Redesigning an antibody against a Bartonella ASCH domain-containing protein

The target was an ASCH domain-containing protein from Bartonella: MVAYSFQNQFASSVANGLKRQTTRPIRKNRHAKIGDKLQLFTGLRTKECRKLLTKEPICTAVDAIEIHLSDCTHAKIERIVVNGRELLDDEVEAFAKADGFLGSATQAPSEEMAAFFHHFYGSGVFRGRVIHW

The starting antibody Fv had these heavy (H:) and light (L:) chains: VH: DVQLQESGPSLVKPSQTLSLTCSVTGDSIGLDRWSWIRKFPGNRLEYMGFVADEERIHYNPSLKSRISITRDTSKNQYYLDLNSVTTEDTATYYCANLHDDYWGQGTLVTVSA VL: DIVLTQSPATLSVTPGNSVSLSCRASQSVLIYFHWYQQKSHESPRLLIKYINERQSGIPSRFSGSGSGTDFTLSINSVETEDFGMYFCQQQVVSVWTFGGGTKLEIK

Structure prediction before any mutation:
């Protein structure tokens, strides 16, 4: 089993099945592989730790990803490369929605995703994995 | 439990370089944002910058010509160098990981002749 | 740079009463807005993250509210241990900034 913790903003969408993927940076410990059971939490390693799904889902795919973020006052996604293929503009918006960034009247899904990744990882090139279930 | 500890001189002369070390125990420094923050007399806080890795280092523009933040993962340490200091650089300096709310105790550095 | 303006600079309160601290941002900071407390001779500590999420171990008398550019930290029934400095902070752009602080002191 492989465990992933989510920020509270994603808890509802993970629990209701609208969010079925997560994008994570390269790390020392391996990410999930196809067939692994996934433990999905909010607040992992805290007293407020809570399981988001009663039945652990199975990892169905793992993609390699690069996210290129601008270094400006309003961070923007310059491009996303998945398994070596650069996503088209509409595909970037769809990817952001699938990753749980729903957008609003004032922000596109990709703009919310840019702010999130900039906040947690900084500008430049993010390299990681997309884990699907 | 993660602990951060600042070390370095408490007194630096004007025009010299202020050099501080942050030692991290209880976790490895990684791709998270490892920051330096300072508090001036009068309780104003200033975010100085961070290092995540050698390609992701960002500085406060007000300091960018004088500041360097680097890391040594083999020693589990990261560093602040502030060049050409003046008395206006007198402050308490903190190392911190703000996402996980880990702070050092702070070290007072006085810049005076 | 995003400027955070805190008011009041000093707030005198009798223990047991409730207070509200204000912070205004010069432009939207989305949800990437936090409140810190710093007592004398201590490092800052996180109270409220992402506008309204209490950090683990923070008493329920602390709460955060607001959106976009206008934010409030509320302390219901202030206790003697609550006196000290309170700072707001934004983390939406590369250069993170703090507000000038509000000193909470005994009346």
């Amino acid at each position: 089993m492989v465990a992933y913790s989510f920020q509270n903003q994603f808890a509802s969408s993970v629990a209701n099945g609208l969010k079925r993927q997560t994008t994570r940076p390269i790390r020392k410990n391996r990410h999930a592989k196809i067939g692994d059971k996934l433990q999905l939490f909010t607040g992992l390693r805290t007293k407020e730790c809570r399981k988001l799904l009663t039945k652990e889902p199975i990892c169905t795919a793992v993609d390699a990803i690069e996210i290129h973020l601008s270094d400006c006052t309003h961070a923007k996604i310059e491009r996303i490369v998945v398994n070596g293929r650069e996503l088209l503009d509409d595909e970037v918006e769809a990817f952001a929605k699938a990753d749980g960034f729903l957008g609003s009247a004032t922000q596109a899904p990709s703009e919310e995703m840019a702010a999130f990744f900039h906040h947690f990882y900084g500008s430049g090139v993010f390299r990681g994995r997309v884990i699907h279930w | 439990d993660v602990q951060l500890q600042e070390s370095g001189p408490s007194l630096v002369k004007p025009s010299q370089t202020l050099s501080l070390t942050c030692s991290v125990t209880g976790d490895s420094i990684g791709l998270d944002r490892w920051s330096w923050i300072r508090k001036f007399p009068g309780n104003r806080l200033e975010y100085m910058g961070f290092v995540a890795d050698e390609e992701r280092i960002h500085y406060n523009p007000s300091l960018k010509s004088r500041i360097s933040i680097t890391r040594d993962t083999s020693k589990n340490q990261y560093y602040l160098d502030l060049n050409s200091v003046t008395t206006e650089d007198t402050a308490t300096y903190y190392c911190a990981n703000l996402h996980d709310d880990y702070w050092g105790q702070g070290t007072l550095v006085t810049v005076s002749a | 740079d995003i400027v955070l303006t805190q008011s009041p600079a000093t707030l005198s309160v009798t223990p047991g009463n409730s207070v509200s601290l204000s912070c205004r941002a010069s432009q939207s900071v989305l949800i990437y807005f936090h409140w810190y407390q710093q007592k004398s001779h201590e490092s800052p500590r996180l109270l409220i993250k992402y506008i309204n999420e209490r950090q683990s171990g923070i008493p329920s008398r602390f709460s955060g509210s607001g959106s976009g550019t206008d934010f409030t930290l509320s302390i219901n029934s202030v206790e003697t241990e609550d006196f000290g400095m309170y700072f707001c902070q934004q983390q939406v752009v590369s250069v993170w900034t703090f507000g000038g602080g509000t000193k909470l002191e005994i009346k």

All structures and binding outcomes here were predicted by a model, not measured.

The first step, H:p.Leu31Val + L:p.Val93Gly, came out ahead of the starting design in the prediction. (Numbering is sequential along each chain, and residues without a prefix belong to the target.) In CDR-H1, H:Leu31 had grazed Ile26, and the shorter valine grazed both Ile26 and Tyr121. In CDR-L3, L:Val93 had rested against Thr73, while glycine only brushed Thr73 and His118. Elsewhere, H:Asp27 gained a salt bridge to Arg45, and L:Ile2 settled against Thr73. The benefit may have come from these indirect adjustments, though neither replacement could be credited alone. The pair became the baseline, the best design so far, on which further steps were built.

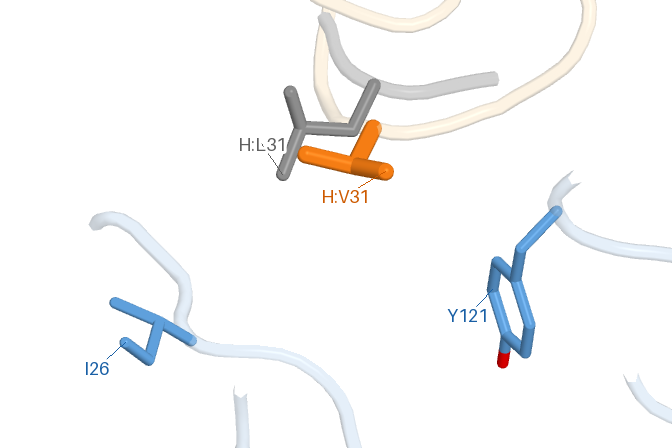
H:p.Leu31Val near Ile26 and Tyr121, with the old side chain in gray, the new one in orange and the target's residues in blue. Each close-up shows one of several predicted models, with close polar atoms joined by dashes; the description keeps to bonds found in a majority of the models.

With L:p.Tyr32Phe + L:p.Gly93Thr, predicted affinity was far lower. L:Tyr32, in CDR-L1, had lain against Ala115 and His119 on a target helix and hydrogen bonded to the backbone of Phe116. Phenylalanine keeps the ring but lacks the hydroxyl for that bond, while threonine adds a branched side chain where glycine had none. Either could have mattered, but the model could not place this variant reliably, so there were no new contacts to inspect.

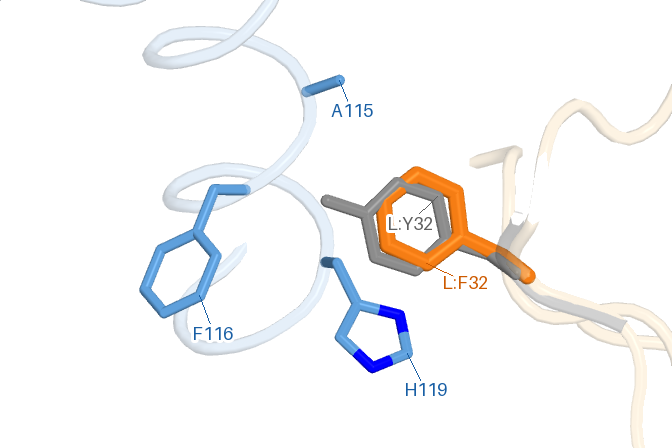
L:p.Tyr32Phe beside Ala115, Phe116 and His119.

Next came H:p.Arg33Tyr + L:p.Ser28Pro, a large predicted loss. H:Arg33 had reached from CDR-H1 to hydrogen bond with the backbone of His118 and His119. Arginine offers several hydrogen bond donors on a flexible arm, well suited to the exposed carbonyls near a helix end, and tyrosine cannot reproduce that arrangement. L:Ser28 had only skimmed His74, although proline could have constrained its loop. No trustworthy pose emerged to tell these effects apart.

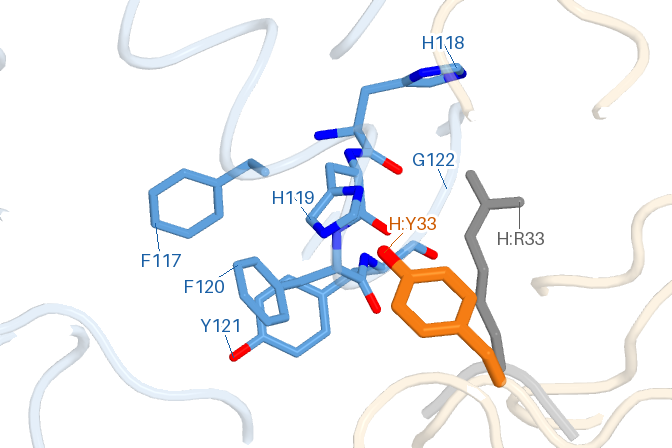
H:p.Arg33Tyr laid onto the earlier design's pose, beside the target stretch from Phe117 to Gly122.

The combination L:p.Leu30Gln + L:p.Tyr50Thr was far inferior by the score. L:Leu30 had made faint contact with Gln107 and Ala115, and glutamine instead lay against His74 and hydrogen bonded to it. In CDR-L2, however, L:Tyr50 had both packed against His119 and hydrogen bonded to it, whereas threonine made no consistent contact. L:Ser94 also lost its bond to Asp71. A new polar contact apparently could not make up for a weaker hold on the helix.

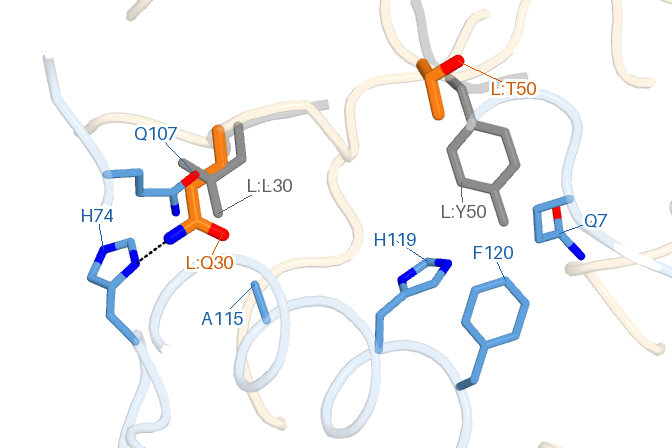
L:p.Leu30Gln + L:p.Tyr50Thr, with target residues including His74, Gln107, Ala115 and His119.

A variant carrying H:p.Arg33Ser + L:p.Tyr32Asn was much less likely to bind, by the model. Both original residues had gripped the same helix, the arginine through the backbone of His118 and His119, and the tyrosine at Ala115, Phe116 and His119. Serine and asparagine can form hydrogen bonds too, but were probably too short to make these ones. That remained an inference, since the model found no convincing placement.

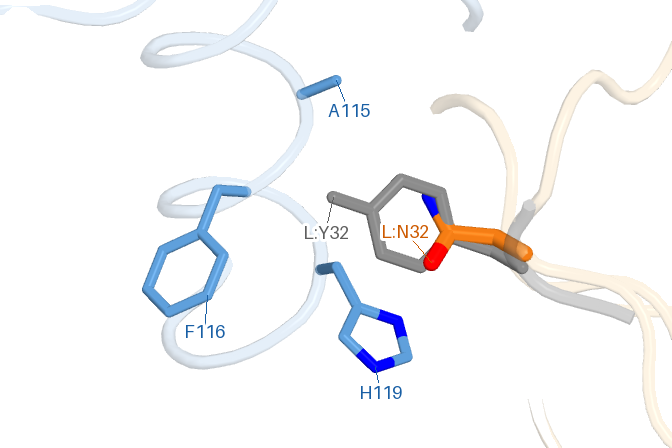
L:p.Tyr32Asn laid onto the earlier design's pose, near Ala115, Phe116 and His119.

The step H:p.Gly30Asp + H:p.Val31Leu + H:p.Phe50Asp produced a large predicted gain. H:Gly30 had had no lasting contact, and aspartate came just within reach of Lys28, placing a negative charge near a basic target loop. The restored H:Leu31 packed against Pro25 and Arg27, where valine had only grazed Ile26 and Tyr121. In CDR-H2, H:Phe50 had skimmed Gly122, and its aspartate successor made no regular contact. H:Arg33 and H:His58 both closed in on Gly122, and the latter bonded to the backbone of Ser123, although L:Val92 lost a backbone bond to His118.

Removing the phenylalanine may have given its neighbors room, but the three contributions could not be separated. Leucine at H:31 had now been both removed and restored in favorable steps, which suggested that its value depended on its surroundings. All three replacements entered the baseline.

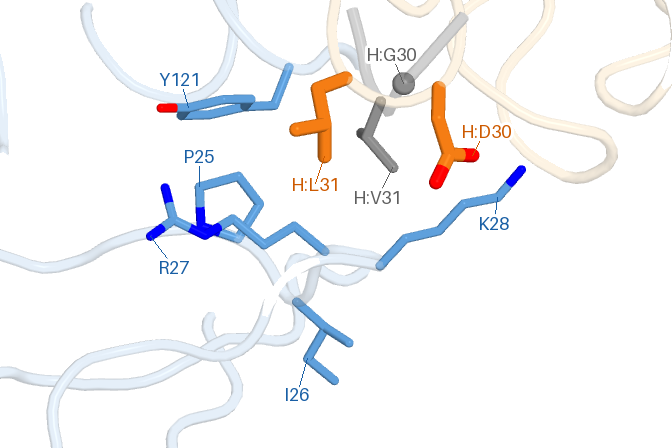
H:p.Val31Leu + H:p.Gly30Asp, with Pro25, Ile26, Arg27, Lys28 and Tyr121.

H:p.Arg33Tyr + H:p.Arg56Gly fell far behind the new baseline in the prediction. H:Arg33 had bonded to the backbone of His118 and lain along Phe120, Tyr121 and Gly122. H:Arg56, in CDR-H2, had bonded to the backbone of Tyr121 and rested on Ser123. The step thus removed two long hydrogen bond donors from the end of the helix. As with the earlier variants lacking H:Arg33, the model could not settle on a pose.

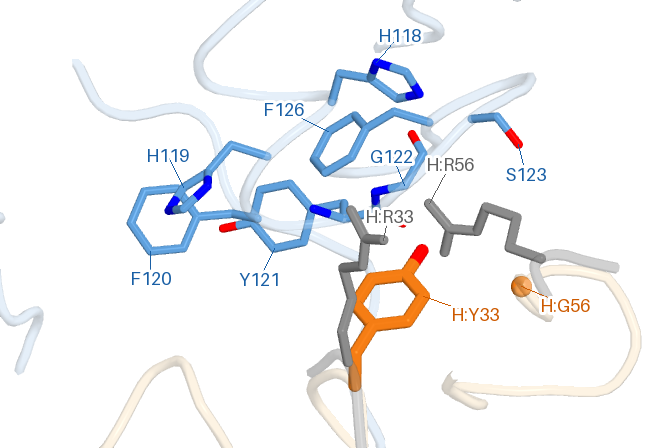
H:p.Arg33Tyr + H:p.Arg56Gly laid onto the earlier design's pose, with His118 through Ser123 and Phe126.

Predicted affinity was much lower for H:p.Arg56Tyr + H:p.His99Leu. Tyrosine packed against Pro25, Tyr121 and Phe126 but lacked the arginine's bond to the Tyr121 backbone. In CDR-H3, H:His99 had bonded to both the backbone and side chain of His119 while packing against it and Phe120, whereas leucine hardly reached His119. The pose shifted, and H:Leu31 lost Arg27, H:Arg33 lost Gly122 and L:Ser28 lost a backbone bond to His74. Hydrophobic contact seemed a poor substitute for directional bonds that may have held the antibody in register.

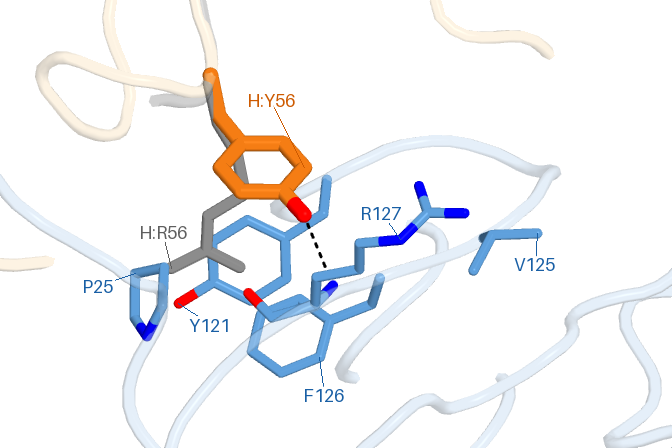
H:p.Arg56Tyr with the old binder laid onto the new pose, showing Pro25, Tyr121, Val125, Phe126 and Arg127.

The model judged H:p.His58Gln + L:p.Leu30Ile + L:p.Tyr50Asp far less likely to bind. H:His58 had rested on Gly122 and bonded to the Ser123 backbone, while glutamine bonded to Ser123 without that packing. At L:30, isoleucine leaned on Gln107, where leucine had most recently leaned on His74. Aspartate at L:50, like threonine before it, lost both the packing and the bond to His119. CDR-L3 picked up contacts with His118 and His119, but L:Tyr32 lost its bond to Phe116, L:Glu53 its bond to Asn8, and H:Arg56 its contact with Ser123. Giving up two well-placed rings was a plausible cause.

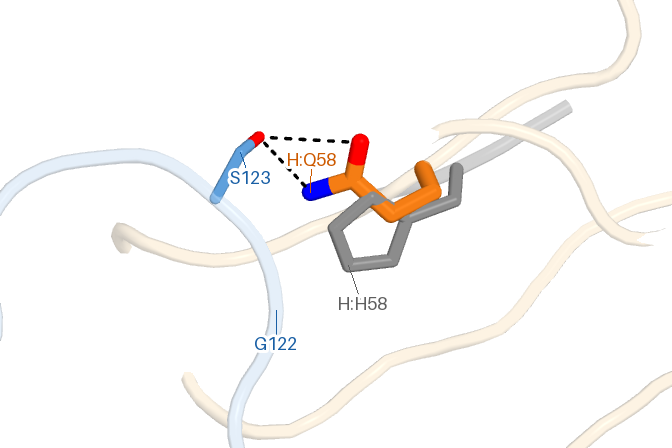
H:p.His58Gln next to Gly122 and Ser123.

A large predicted loss followed H:p.His99Met + L:p.Gly93Leu. Methionine preserved the histidine's packing against His119 and Phe120 but neither of its hydrogen bonds. Leucine at L:93 pressed against Thr73, which glycine had merely brushed. L:Gln91 gained a bond to His119, yet H:Arg33 slipped off Phe120 and Gly122, and H:His58 also left Gly122. Filling the space at H:99 was perhaps insufficient without a polar group, though the added bulk at L:93 might equally have disturbed the fit.

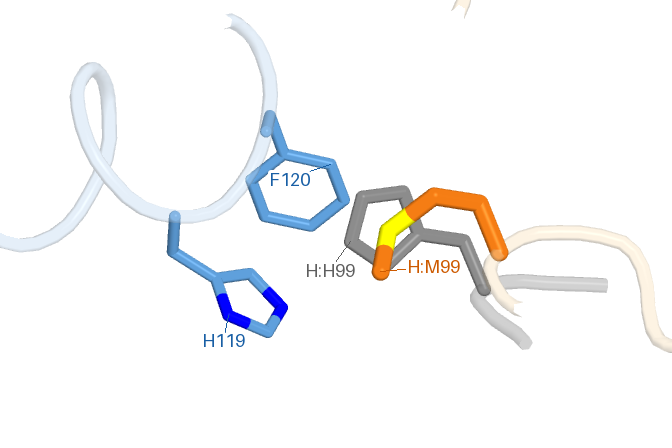
H:p.His99Met alongside His119 and Phe120.

The pair H:p.Ile29Asp + L:p.Ile31Lys was superior by the score. H:Ile29 had made no sustained contact, but aspartate nestled against Arg27, Lys28 and Asn29, bonding to the backbone of the latter two and to the Asn29 side chain. A small carboxylate is a natural partner for backbone amides in a positively charged loop. In CDR-L1, lysine turned the isoleucine's glancing contact with Gln9 into a hydrogen bond.

Arg45 also became a hub, gaining a salt bridge from H:Asp30, a bond from the H:Asp27 backbone and packing from H:Leu31, which left Arg27. H:Arg56 lost contact with Ser123, and H:His99 gave up its bond to the His119 side chain while keeping the one to the backbone. Both replacements were carried into the baseline.

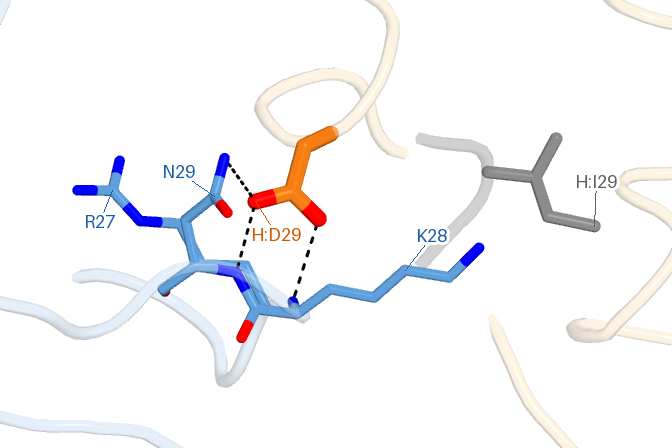
H:p.Ile29Asp with the old binder laid onto the new pose, beside Arg27, Lys28 and Asn29.

Against that baseline, H:p.Asp30Phe + H:p.Arg56Gln came out far behind in the prediction. Phenylalanine packed on Arg45 in place of the salt bridge. H:Arg56 had bonded to the Tyr121 backbone and stretched across Tyr121, Gly124, Val125 and Phe126, whereas glutamine bonded to the backbone of Ser123 and Val125 without that broad contact. H:Asp27 traded its backbone bond to Arg45 for a salt bridge, and H:His58 gained a bond to Ser123, but H:Asp29 let go of Asn29. The new bonds apparently did not replace the arginine's reach or the earlier fit of CDR-H1.

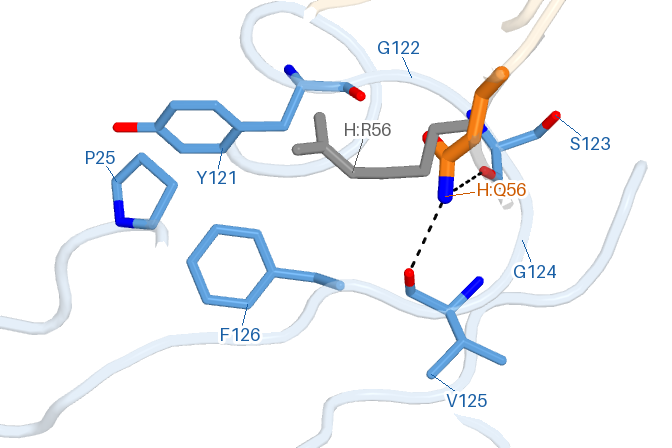
H:p.Arg56Gln, with Pro25 and the target stretch from Tyr121 to Phe126.

For H:p.Glu55Ile + H:p.Arg56Glu, predicted affinity was far lower. H:Glu55 had lain against a target strand at Val125 and Arg127, making a backbone-to-backbone bond with the first and a salt bridge with the second. Isoleucine held none of this. Glutamate at H:56 reversed the charge and only skimmed Tyr121, Ser123 and Val125, as might be expected of a carboxylate that cannot donate a bond to a backbone carbonyl. H:Asp29 also came away from Arg27 and Lys28, so the disruption extended beyond CDR-H2.

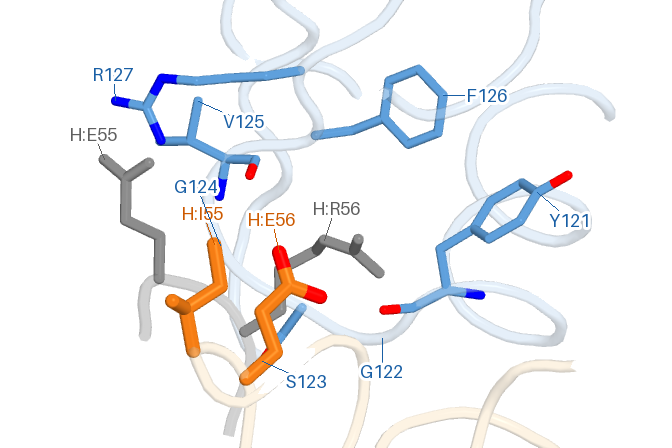
H:p.Arg56Glu + H:p.Glu55Ile, with the target stretch from Tyr121 to Arg127.

The step H:p.Asp29Ile + H:p.Asp30Gly + L:p.Gly93Val, which restored three starting residues, brought a large predicted loss. Neither isoleucine nor glycine engaged the target consistently, so the bonds to Lys28 and Asn29 and the salt bridge to Arg45 disappeared. Valine packed against Thr73 and His74, where glycine had grazed Cys72, Thr73 and His118. H:Leu31 returned from Arg45 to Arg27 and L:Leu30 met Gln107, while H:Asp27 lost Arg45 and H:Asp32 lost Tyr121.

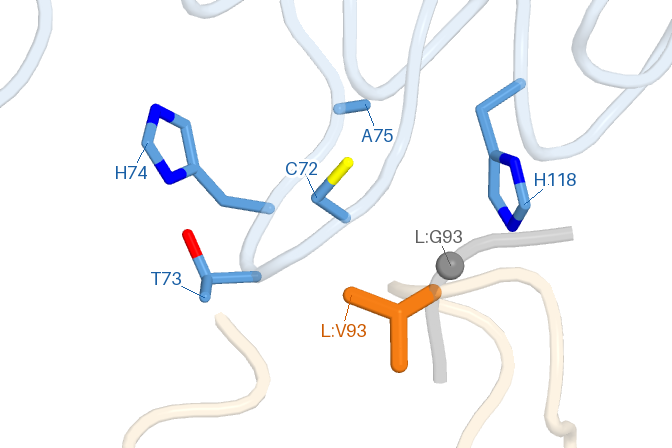
L:p.Gly93Val, with Cys72, Thr73, His74, Ala75 and His118.

H:p.Asp29Ile + H:p.Asp30Gly, this time with L:Gly93 retained, was also far inferior by the score. The aspartates' contacts with Arg27, Lys28, Asn29 and Arg45 vanished again, as did those of H:Asp27 and H:Leu31 with Arg45 and of H:Asp32 with Tyr121. A new backbone bond from L:Ser28 to His74 did not compensate. Removing the two aspartates was therefore enough for a large predicted loss without the valine, although their individual shares remained unknown.

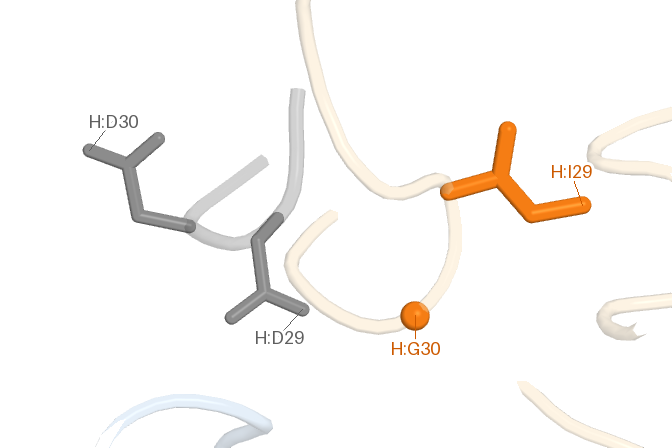
H:p.Asp29Ile + H:p.Asp30Gly with the old binder laid onto the new pose, where no target residue was close enough to draw.

The best design overall was the baseline reached with H:p.Ile29Asp + L:p.Ile31Lys. It also carried H:p.Gly30Asp + H:p.Phe50Asp + L:p.Val93Gly from earlier steps, with H:31 back at leucine. It came out far ahead of the start in the prediction, and its interface was modelled with confidence.

Its sequence was: VH: DVQLQESGPSLVKPSQTLSLTCSVTGDSDDLDRWSWIRKFPGNRLEYMGDVADEERIHYNPSLKSRISITRDTSKNQYYLDLNSVTTEDTATYYCANLHDDYWGQGTLVTVSA VL: DIVLTQSPATLSVTPGNSVSLSCRASQSVLKYFHWYQQKSHESPRLLIKYINERQSGIPSRFSGSGSGTDFTLSINSVETEDFGMYFCQQQVGSVWTFGGGTKLEIK

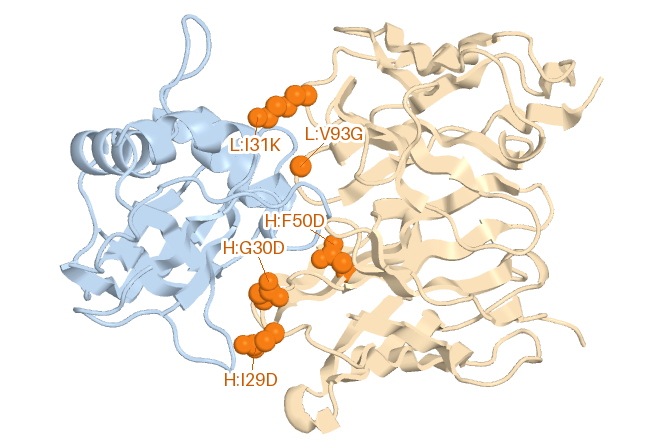
The whole final complex, with the target in pale blue, the binder in pale orange and the side chains that differ from the start as orange spheres.

The predictions favored a binder that surrounded the target helix at His118 and His119 with hydrogen bond donors and rings. That meant arginine at H:33 and histidine at H:99 to bond to its backbone, and tyrosines at L:32 and L:50 to pack against His119, supported by polar L:Gln91 and L:Ser94. Just past the helix, they favored a long arginine at H:56 reaching the Tyr121 backbone, histidine at H:58 against Gly122 and Ser123, and glutamate at H:55 paired with Arg127.

The clearest preference was for aspartates at H:29 and H:30, facing the basic surface formed by Arg27, Lys28 and Arg45. Lysine at L:31, glycine at L:93 and aspartate at H:50 accompanied predicted gains but were never tested alone. Because replacements came in groups, most single-position preferences remained inferences. The predictions argued against shrinking the tyrosines, replacing either arginine, removing the acidic residues, and trading well-placed hydrogen bonds or salt bridges for hydrophobic bulk.